Researcher: A phenylalanine near the start of a helix marks this site on the GTP-binding protein LepA from Flavobacteriaceae.

The target sequence, possibly a single domain, is: MATKDMILNKLQILITQEFDSPEQAFAFFDEDGNGTLSKSEIKALLKKAEVSGFIRSIVANALIEGYSKDGNDNVSWEEFKAALDEIKDKD

The starting minibinder, of 92 residues, is: NNVENGNFTPRQRRILKRVERIGMRAFRLLKMVRRIRRRAPPGSKRAQRIIRMLLRMIRRLARRARRIMLEEGGASEEEVDMFIDFFTGPLQ

Modelled complex:
């Protein structure tokens, strides 16, 4: 089984079935509207996308550690989208 | 079960931290592979040798994480497949 993009596929399903755009999904989980998602907000988004609990925390940590510019446990929309694009390896 | 809901025992949390460290190491190596593929001249034999070495390292890390997840962590095959896909991409 080709396993590339399993988490990206789950995120795309969430966006198409529950939201009008990736930006709307991000804004929904960004509870205080500051343009960033905390680790817990990222986990909530992943939970809604049906990413299992065992993997959810690990993925959230990887996104923050790998793509947060200042390591402050928050990820902006631009950082989140860039992370997903890099994992997808669009090039 | 408790894993699905994010409720982990102290032992499970220790296992998850081990798996996370392995996954992050593999992920950083994969980012390096991707950077080399973007920047190296097409057909560079030096770049291809480095990529093969990095992929071998990634495969070893993935096998270790898989063993820990299945044998100690109580993960399902589906959870393992998601982990491997996210951190390493398809393995040969």
């Amino acid at each position: 089984m080709a396993t590339k993009d399993m988490i990206l596929n789950k995120l795309q399903i969430l966006i198409t079935q529950e939201f009008d755009s990736p930006e709307q999904a991000f804004a929904f989980f960004d509870e205080d509207g500051n343009g960033t998602l905390s680790k817990s907000e990222i986990k909530a988004l992943l939970k809604k996308a049906e990413v299992s609990g065992f993997i959810r925390s690990i993925v959230a940590n990887a996104l923050i550690e790998g793509y947060s510019k200042d390591g402050n446990d928050n990820v902006s929309w631009e950082e989140f989208k860039a992370a997903l694009d890099e994992i997808k390896d669009k090039d | 079960n408790n894993v699905e809901n994010g409720n982990f025992t102290p032992r499970q949390r220790r296992i998850l931290k081990r798996v996370e460290r392995i996954g992050m190491r593999a992920f950083r190596l994969l980012k390096m592979v991707r950077r080399i593929r973007r920047r190296a001249p097409p057909g560079s034999k030096r770049a291809q040798r480095i990529i093969r070495m990095l992929l071998r390292m990634i495969r070893r890390l993935a096998r270790r994480a898989r063993r820990i997840m299945l044998e100690e962590g109580g993960a399902s095959e589906e959870e393992v497949d998601m982990f491997i896909d996210f951190f390493t991409g398809p393995l040969q």

How do they meet?

Modeller: That phenylalanine, target F54, is surrounded by binder V3, L16, M69 and A75. The binder's first and third helices lie against target I58, A62 and their neighbours. All structures and binding effects here are computed, so experiments might show something different.

Researcher: Binder R34 hydrogen-bonds to the backbone of target E86, and loop residue A75 touches target F54. Does R34A/A75M make predicted binding less effective?

Modeller: Yes, less effective, so the start remains the incumbent, our best design so far. The variant cannot be placed reliably on the target, leaving the cause unclear.

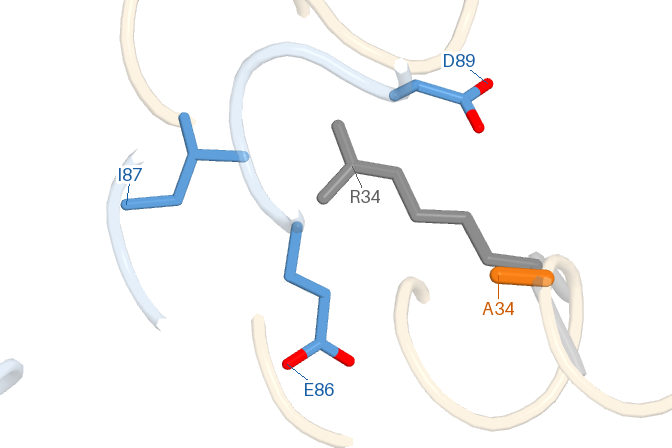
R34A overlaid on the earlier pose near target E86, I87 and D89, with the old side chain gray, the new one orange and target residues blue. In every panel, a dashed line is a polar contact in that particular model; the text counts only contacts that most of the models share.

Researcher: Binder E20, in the first helix, touches target I58 and hydrogen-bonds to N61, while binder P90 has no lasting contact. Tell me what E20V/P90E does to affinity.

Modeller: It raises predicted affinity, and this variant becomes the incumbent. The pose shifts: V20 rests against target N61 and A62, and binder R21 gains a salt bridge to target E65. Valine may suit this partly nonpolar patch better than a carboxylate, though neither replacement is tested alone.

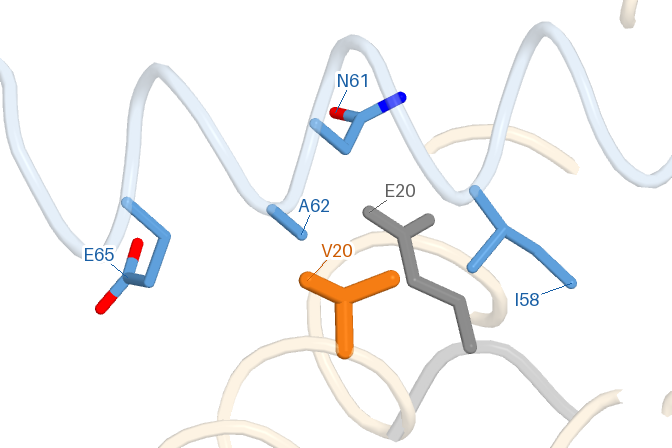
E20V beside target I58, N61, A62 and E65.

Researcher: Binder F83, in the third helix, leans on target I58. Does F83A retain, exceed or fall short of the incumbent's binding?

Modeller: It exceeds it in the predictions and is carried forward. Alanine still touches I58, binder L16 now reaches it too, and binder K31 bonds to the backbone of target E86. Removing the ring may let neighbouring side chains settle better.

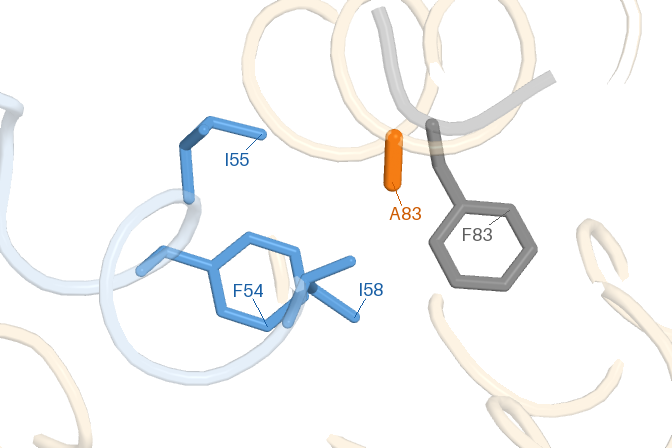
F83A beside target F54, I55 and I58.

Researcher: Binder F27 touches target K4 and E86, and binder D85 hydrogen-bonds to target T3. Is F27R/D85S a poorer binder than the incumbent?

Modeller: Yes, it is predicted to be far poorer. In a shifted pose, R27 bonds to target Y67 and forms a salt bridge with E86, but S85 lets go of T3. The new polar contacts apparently cannot offset the disruption, which could come from either replacement.

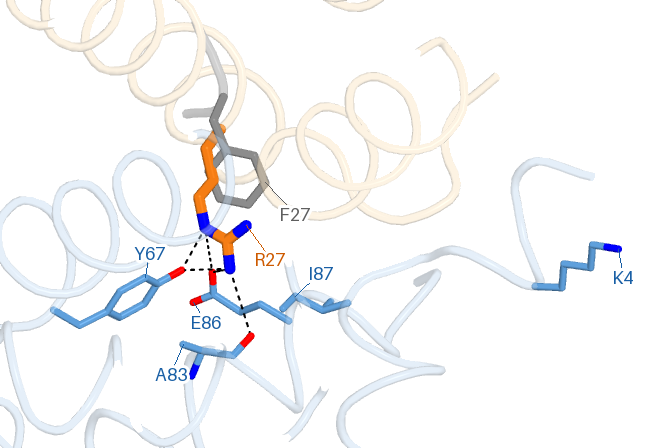
F27R beside target K4, Y67, A83, E86 and I87.

Researcher: Binder D85 holds both the side chain and backbone of target T3. Does D85E make binding less effective?

Modeller: Yes, less effective as modelled. E85 keeps those bonds and touches target A2, but hydrogen bonds from binder K31 to target E86 and from binder F86 to target K4 disappear. The extra methylene may nudge the partners out of alignment.

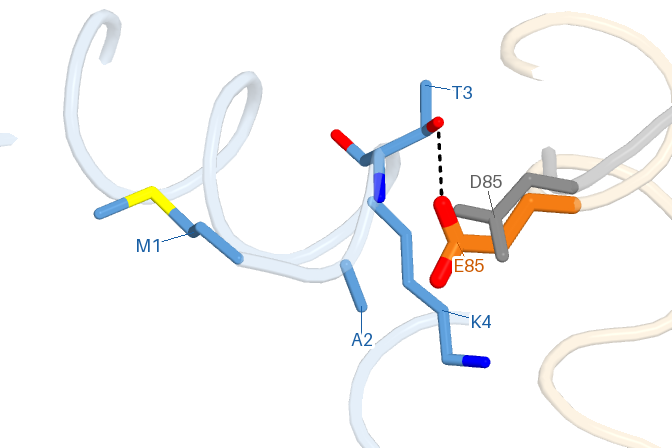
D85E beside target M1, A2, T3 and K4.

Researcher: Binder V19, in the first helix, only grazes target I58. What does V19L do to affinity?

Modeller: It lowers predicted affinity sharply, and no dependable pose emerges. So slight a contact doesn't explain this, though leucine might disturb the binder's own packing.

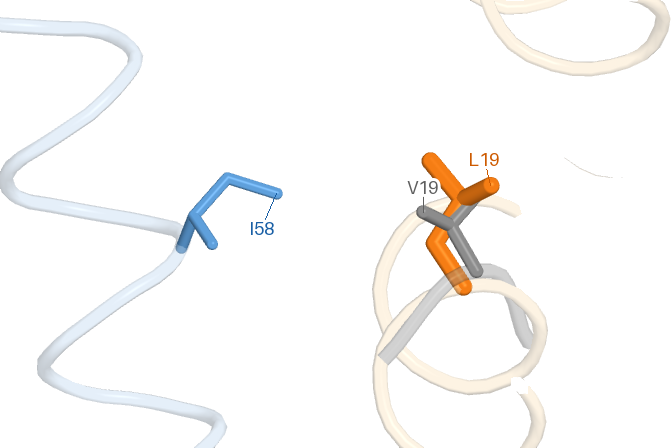
V19L overlaid on the earlier pose near target I58.

Researcher: Binder V20 nestles among target I58, N61, A62 and E65, and binder E79 lies against target F54. Does V20F/E79M match, exceed or fall short of the incumbent?

Modeller: Its computed binding falls far short, and its placement is uncertain. A phenyl ring may overfill valine's space, but M79 could also contribute.

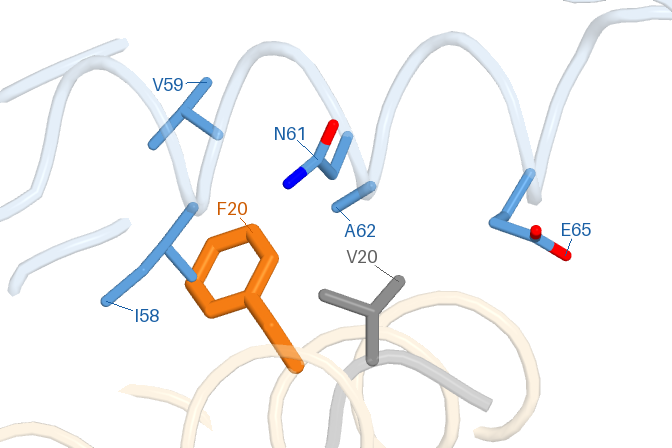
V20F beside target I58, V59, N61, A62 and E65.

Researcher: Binder M24 covers target A62 and E65, and binder F87 meets target I58. Is M24Q/F87E a poorer binder?

Modeller: Yes, far poorer by prediction, with no trustworthy pose. Both replacements put polar groups where nonpolar ones meet the target, probably making burial costly.

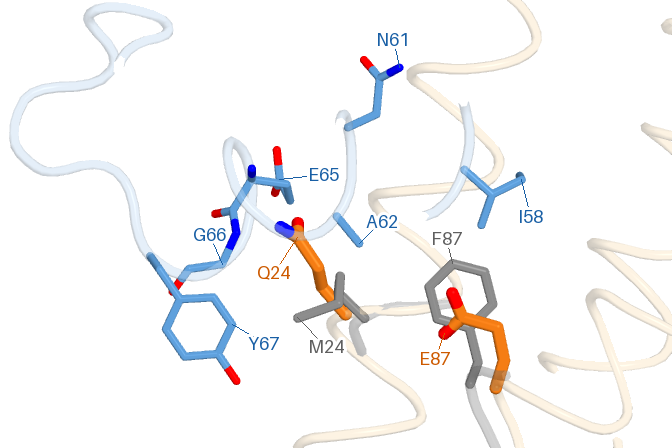
M24Q/F87E overlaid on the earlier pose near target I58, A62 and E65.

Researcher: Binder F27 contacts target K4 and E86, and binder A75 contacts target F54. Does F27Y/A75S render the binder less effective?

Modeller: Yes, predicted binding is much weaker. Y27 hydrogen-bonds to E86, but the pose moves, binder K31 loses E86, and S75 leaves F54. Either added hydroxyl could be responsible.

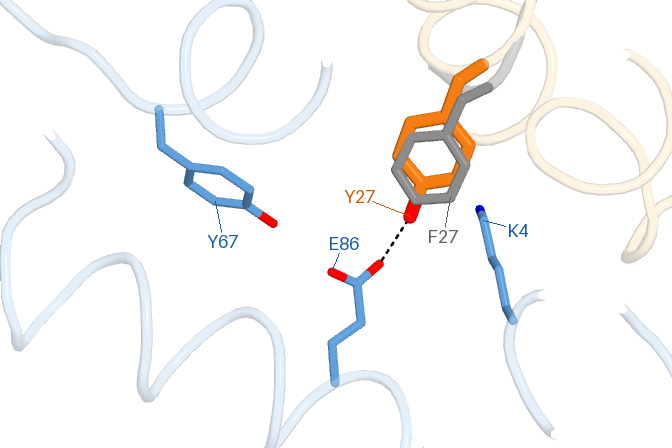
F27Y beside target K4, Y67 and E86.

Researcher: Binder G73, in the second helix, makes no consistent contact, while E79, in the third, touches target F54. Tell me what G73L/E79N does to affinity.

Modeller: It raises modelled affinity, and both replacements join the incumbent. N79 stays against F54, L73 brushes it, and binder F8 now meets it too. A fuller, less charged enclosure may suit the ring, though the credit cannot be divided.

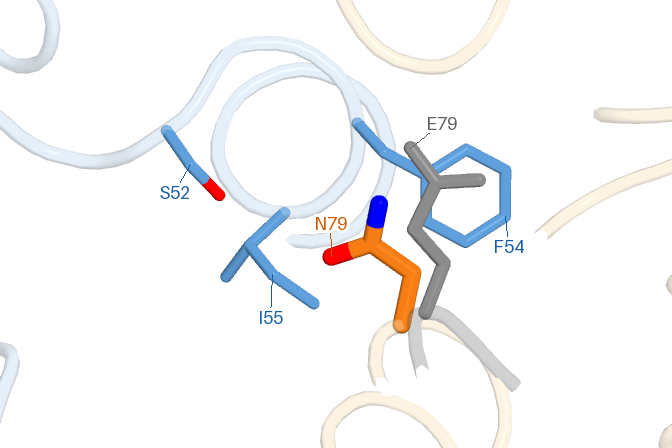
E79N beside target S52, F54 and I55.

Researcher: Binder E4 shares a backbone hydrogen bond with target F54. Binder F86 sits among target T3, K4, I7, I58, V59, A62 and I87. Does E4D/F86Y retain, exceed or fall short of the incumbent's binding?

Modeller: It roughly retains predicted binding and is not adopted. D4 only skims target G53 and F54, while Y86 keeps most of the ring's contacts, suggesting that this pocket tolerates another aromatic.

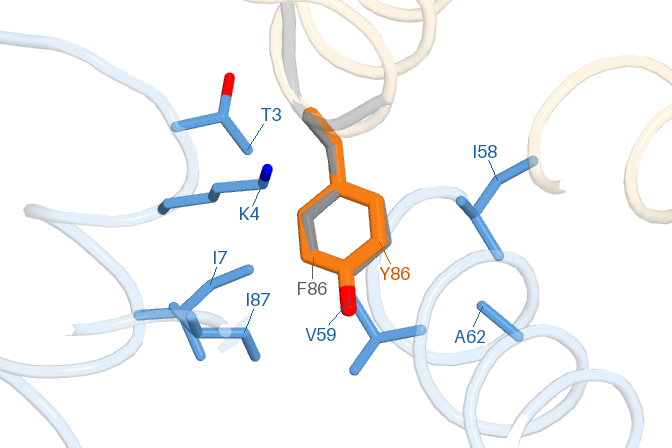
F86Y among target T3, K4, I7, V59 and I87.

Researcher: Binder V20 now touches target N61, A62 and E65, and binder N79 touches target F54. Is V20F/N79M a poorer binder?

Modeller: Yes, far poorer as computed. Of valine's partners, F20 keeps only N61, whereas M79 holds F54 and adds target I55. That points toward excess bulk at position 20, but the same two residues again arrive together.

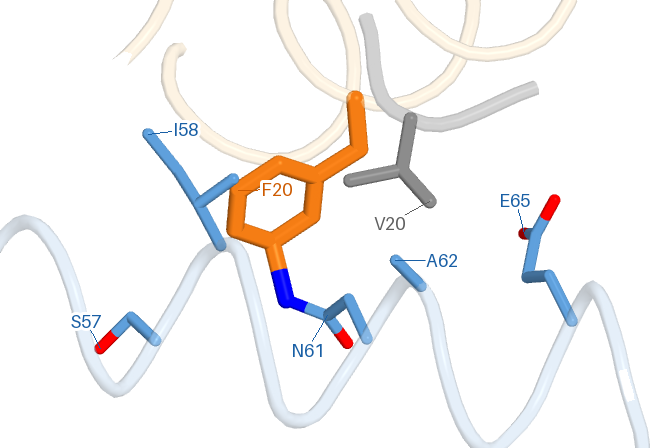
V20F beside target S57, I58, N61, A62 and E65.

Researcher: Binder V3, in a loop, rests on target F54, and binder M24 on target A62 and E65. Does V3A/M24Y make binding less effective?

Modeller: Yes, according to the predictions. A3 hardly reaches F54, and Y24 trades A62 for target G66, bonding to its backbone. Lost nonpolar contact at either position could account for it.

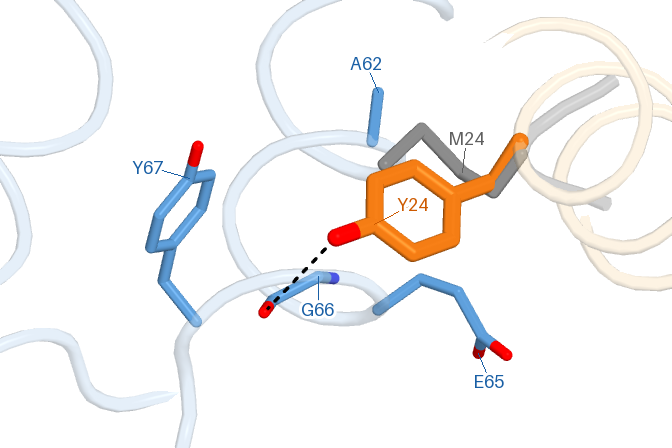
M24Y beside target A62, E65, G66 and Y67.

Researcher: Binder K17 lies near another positive charge, target K39. What does K17R do to affinity?

Modeller: It leaves predicted affinity about unchanged, so K17 stays. Arginine is also positive, and any repulsion presumably persists.

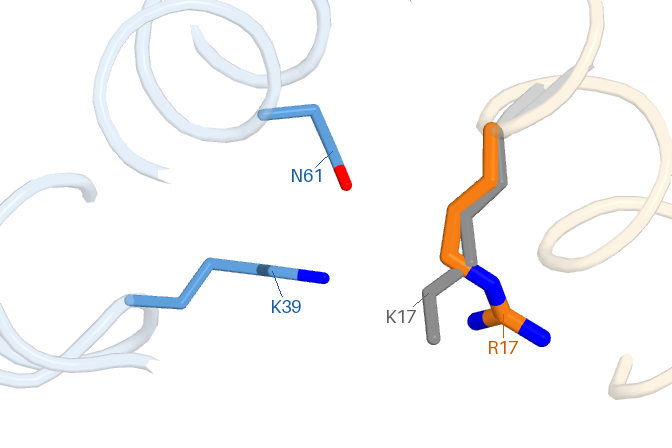
K17R beside target K39 and N61.

Researcher: Binder R38 forms a salt bridge and a hydrogen bond with target D91, and binder F86 fills the pocket around target I7 and V59. Does R38H/F86I match, exceed or fall short of the incumbent?

Modeller: Its expected binding falls short. H38 loses D91, and I86 touches target T3, I7 and I55 but misses V59, A62 and I87. Both the lost charge pair and the emptier pocket are plausible causes.

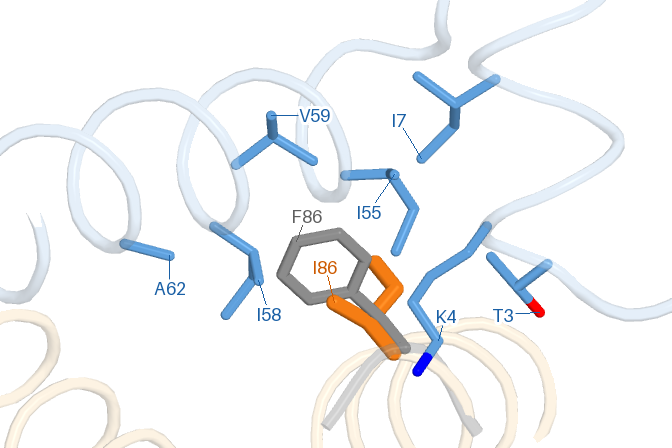
F86I among target T3, I7, I55, V59 and A62.

Researcher: Binder F27 lies against target E86. Is F27W a poorer binder?

Modeller: No, it is predicted to be about equivalent, and F27 stays. Tryptophan also reaches target K4 and I87, so there seems to be room for a larger ring without a clear benefit.

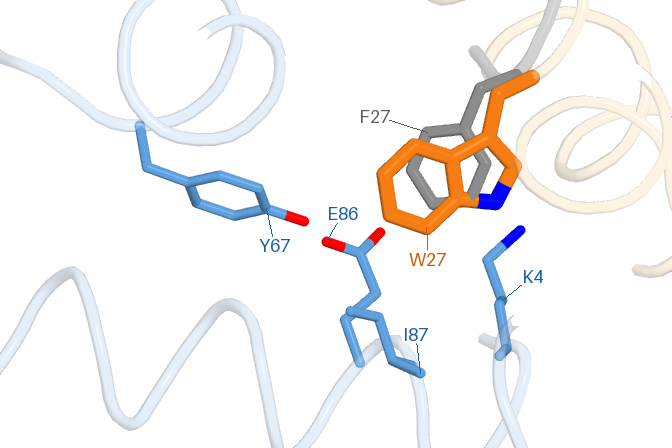
F27W beside target K4, Y67, E86 and I87.

Researcher: Binder M53, in the second helix, has no regular partner on the target. Does M53R make binding less effective?

Modeller: No, about equally effective as modelled, and the incumbent stands. Arginine also stays clear of the target, which probably explains the tolerance.

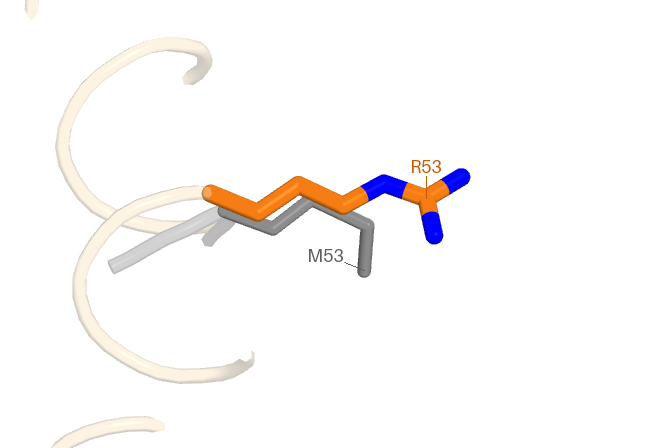
M53R, with no target residue close enough to draw.

Researcher: Binder A40 sits in a loop off the interface. Tell me what A40S does to affinity.

Modeller: It leaves computed affinity essentially unchanged and is not kept. Serine likewise finds no target partner, so its hydroxyl probably matters little.

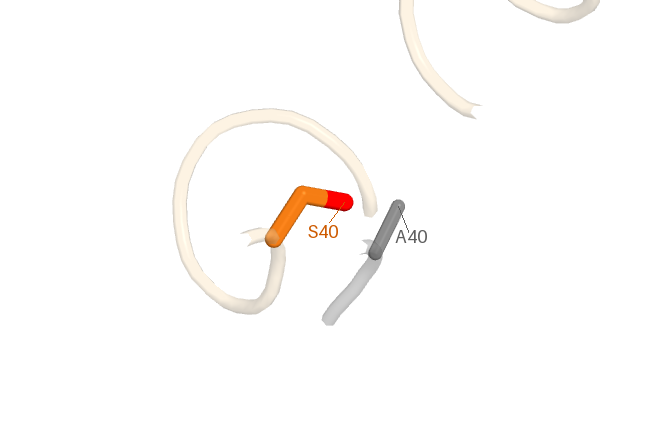
A40S, with no target residue in drawing range.

Researcher: Binder F87, in the third helix, rests on target I58. Does F87E alone retain, exceed or fall short of the incumbent's binding?

Modeller: It falls far short in the predictions. Glutamate scarcely reaches I58, and binder F86 loses target A62. A carboxylate is probably a poor substitute for a ring on this hydrophobic surface, which could also explain M24Q/F87E without implicating Q24.

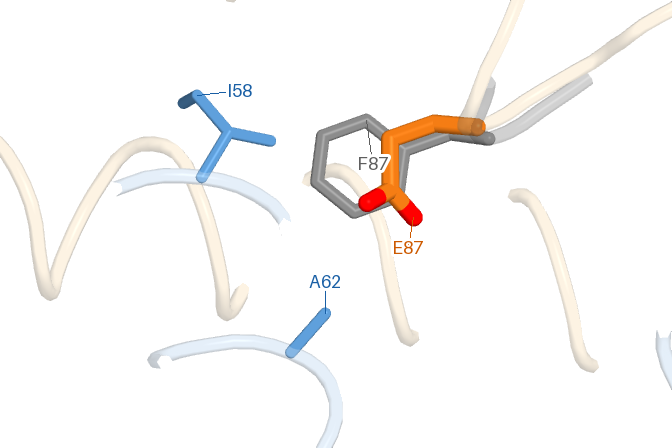
F87E beside target I58 and A62.

Researcher: Which design ranks highest overall?

Modeller: The one carrying E20V/G73L/E79N/F83A/P90E, which has a confidently modelled interface and is predicted to bind far better than the start.

Its sequence is: NNVENGNFTPRQRRILKRVVRIGMRAFRLLKMVRRIRRRAPPGSKRAQRIIRMLLRMIRRLARRARRIMLEELGASEENVDMAIDFFTGELQ

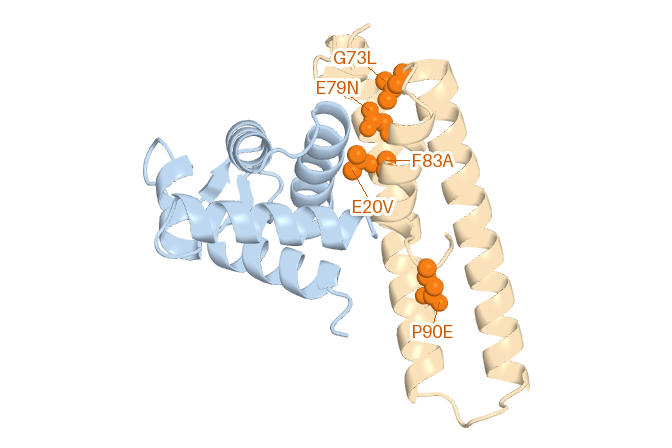
The whole final complex, with the target pale blue, the binder pale orange and side chains that differ from the start as orange spheres.

Researcher: What does this target want from a binder?

Modeller: The predictions favor a hydrophobic centre with carefully sized side chains. On the binder, that means an aromatic at 86 for the pocket around target I7 and V59, and phenylalanine at 87 with a small alanine at 83 against target I58. They also favor uncharged side chains around target F54, supplied by binder V3, F8, M69, A75 and N79, and compact V20 with flexible M24 against target A62. The evidence for position 86 and for these last two patches comes from contacts and paired replacements.

At the rim, the favored design uses a short aspartate at 85 to hydrogen-bond with target T3, and either phenylalanine or tryptophan serves at 27. Binder R21, K31, R34 and R38 pair with target E65, E86, D89 and D91, respectively.

The clearest things to avoid in the binder, by prediction, are glutamate at 87 or 85 and leucine at 19. Phenylalanine at 20 combined with methionine at 79 is also strongly disfavored.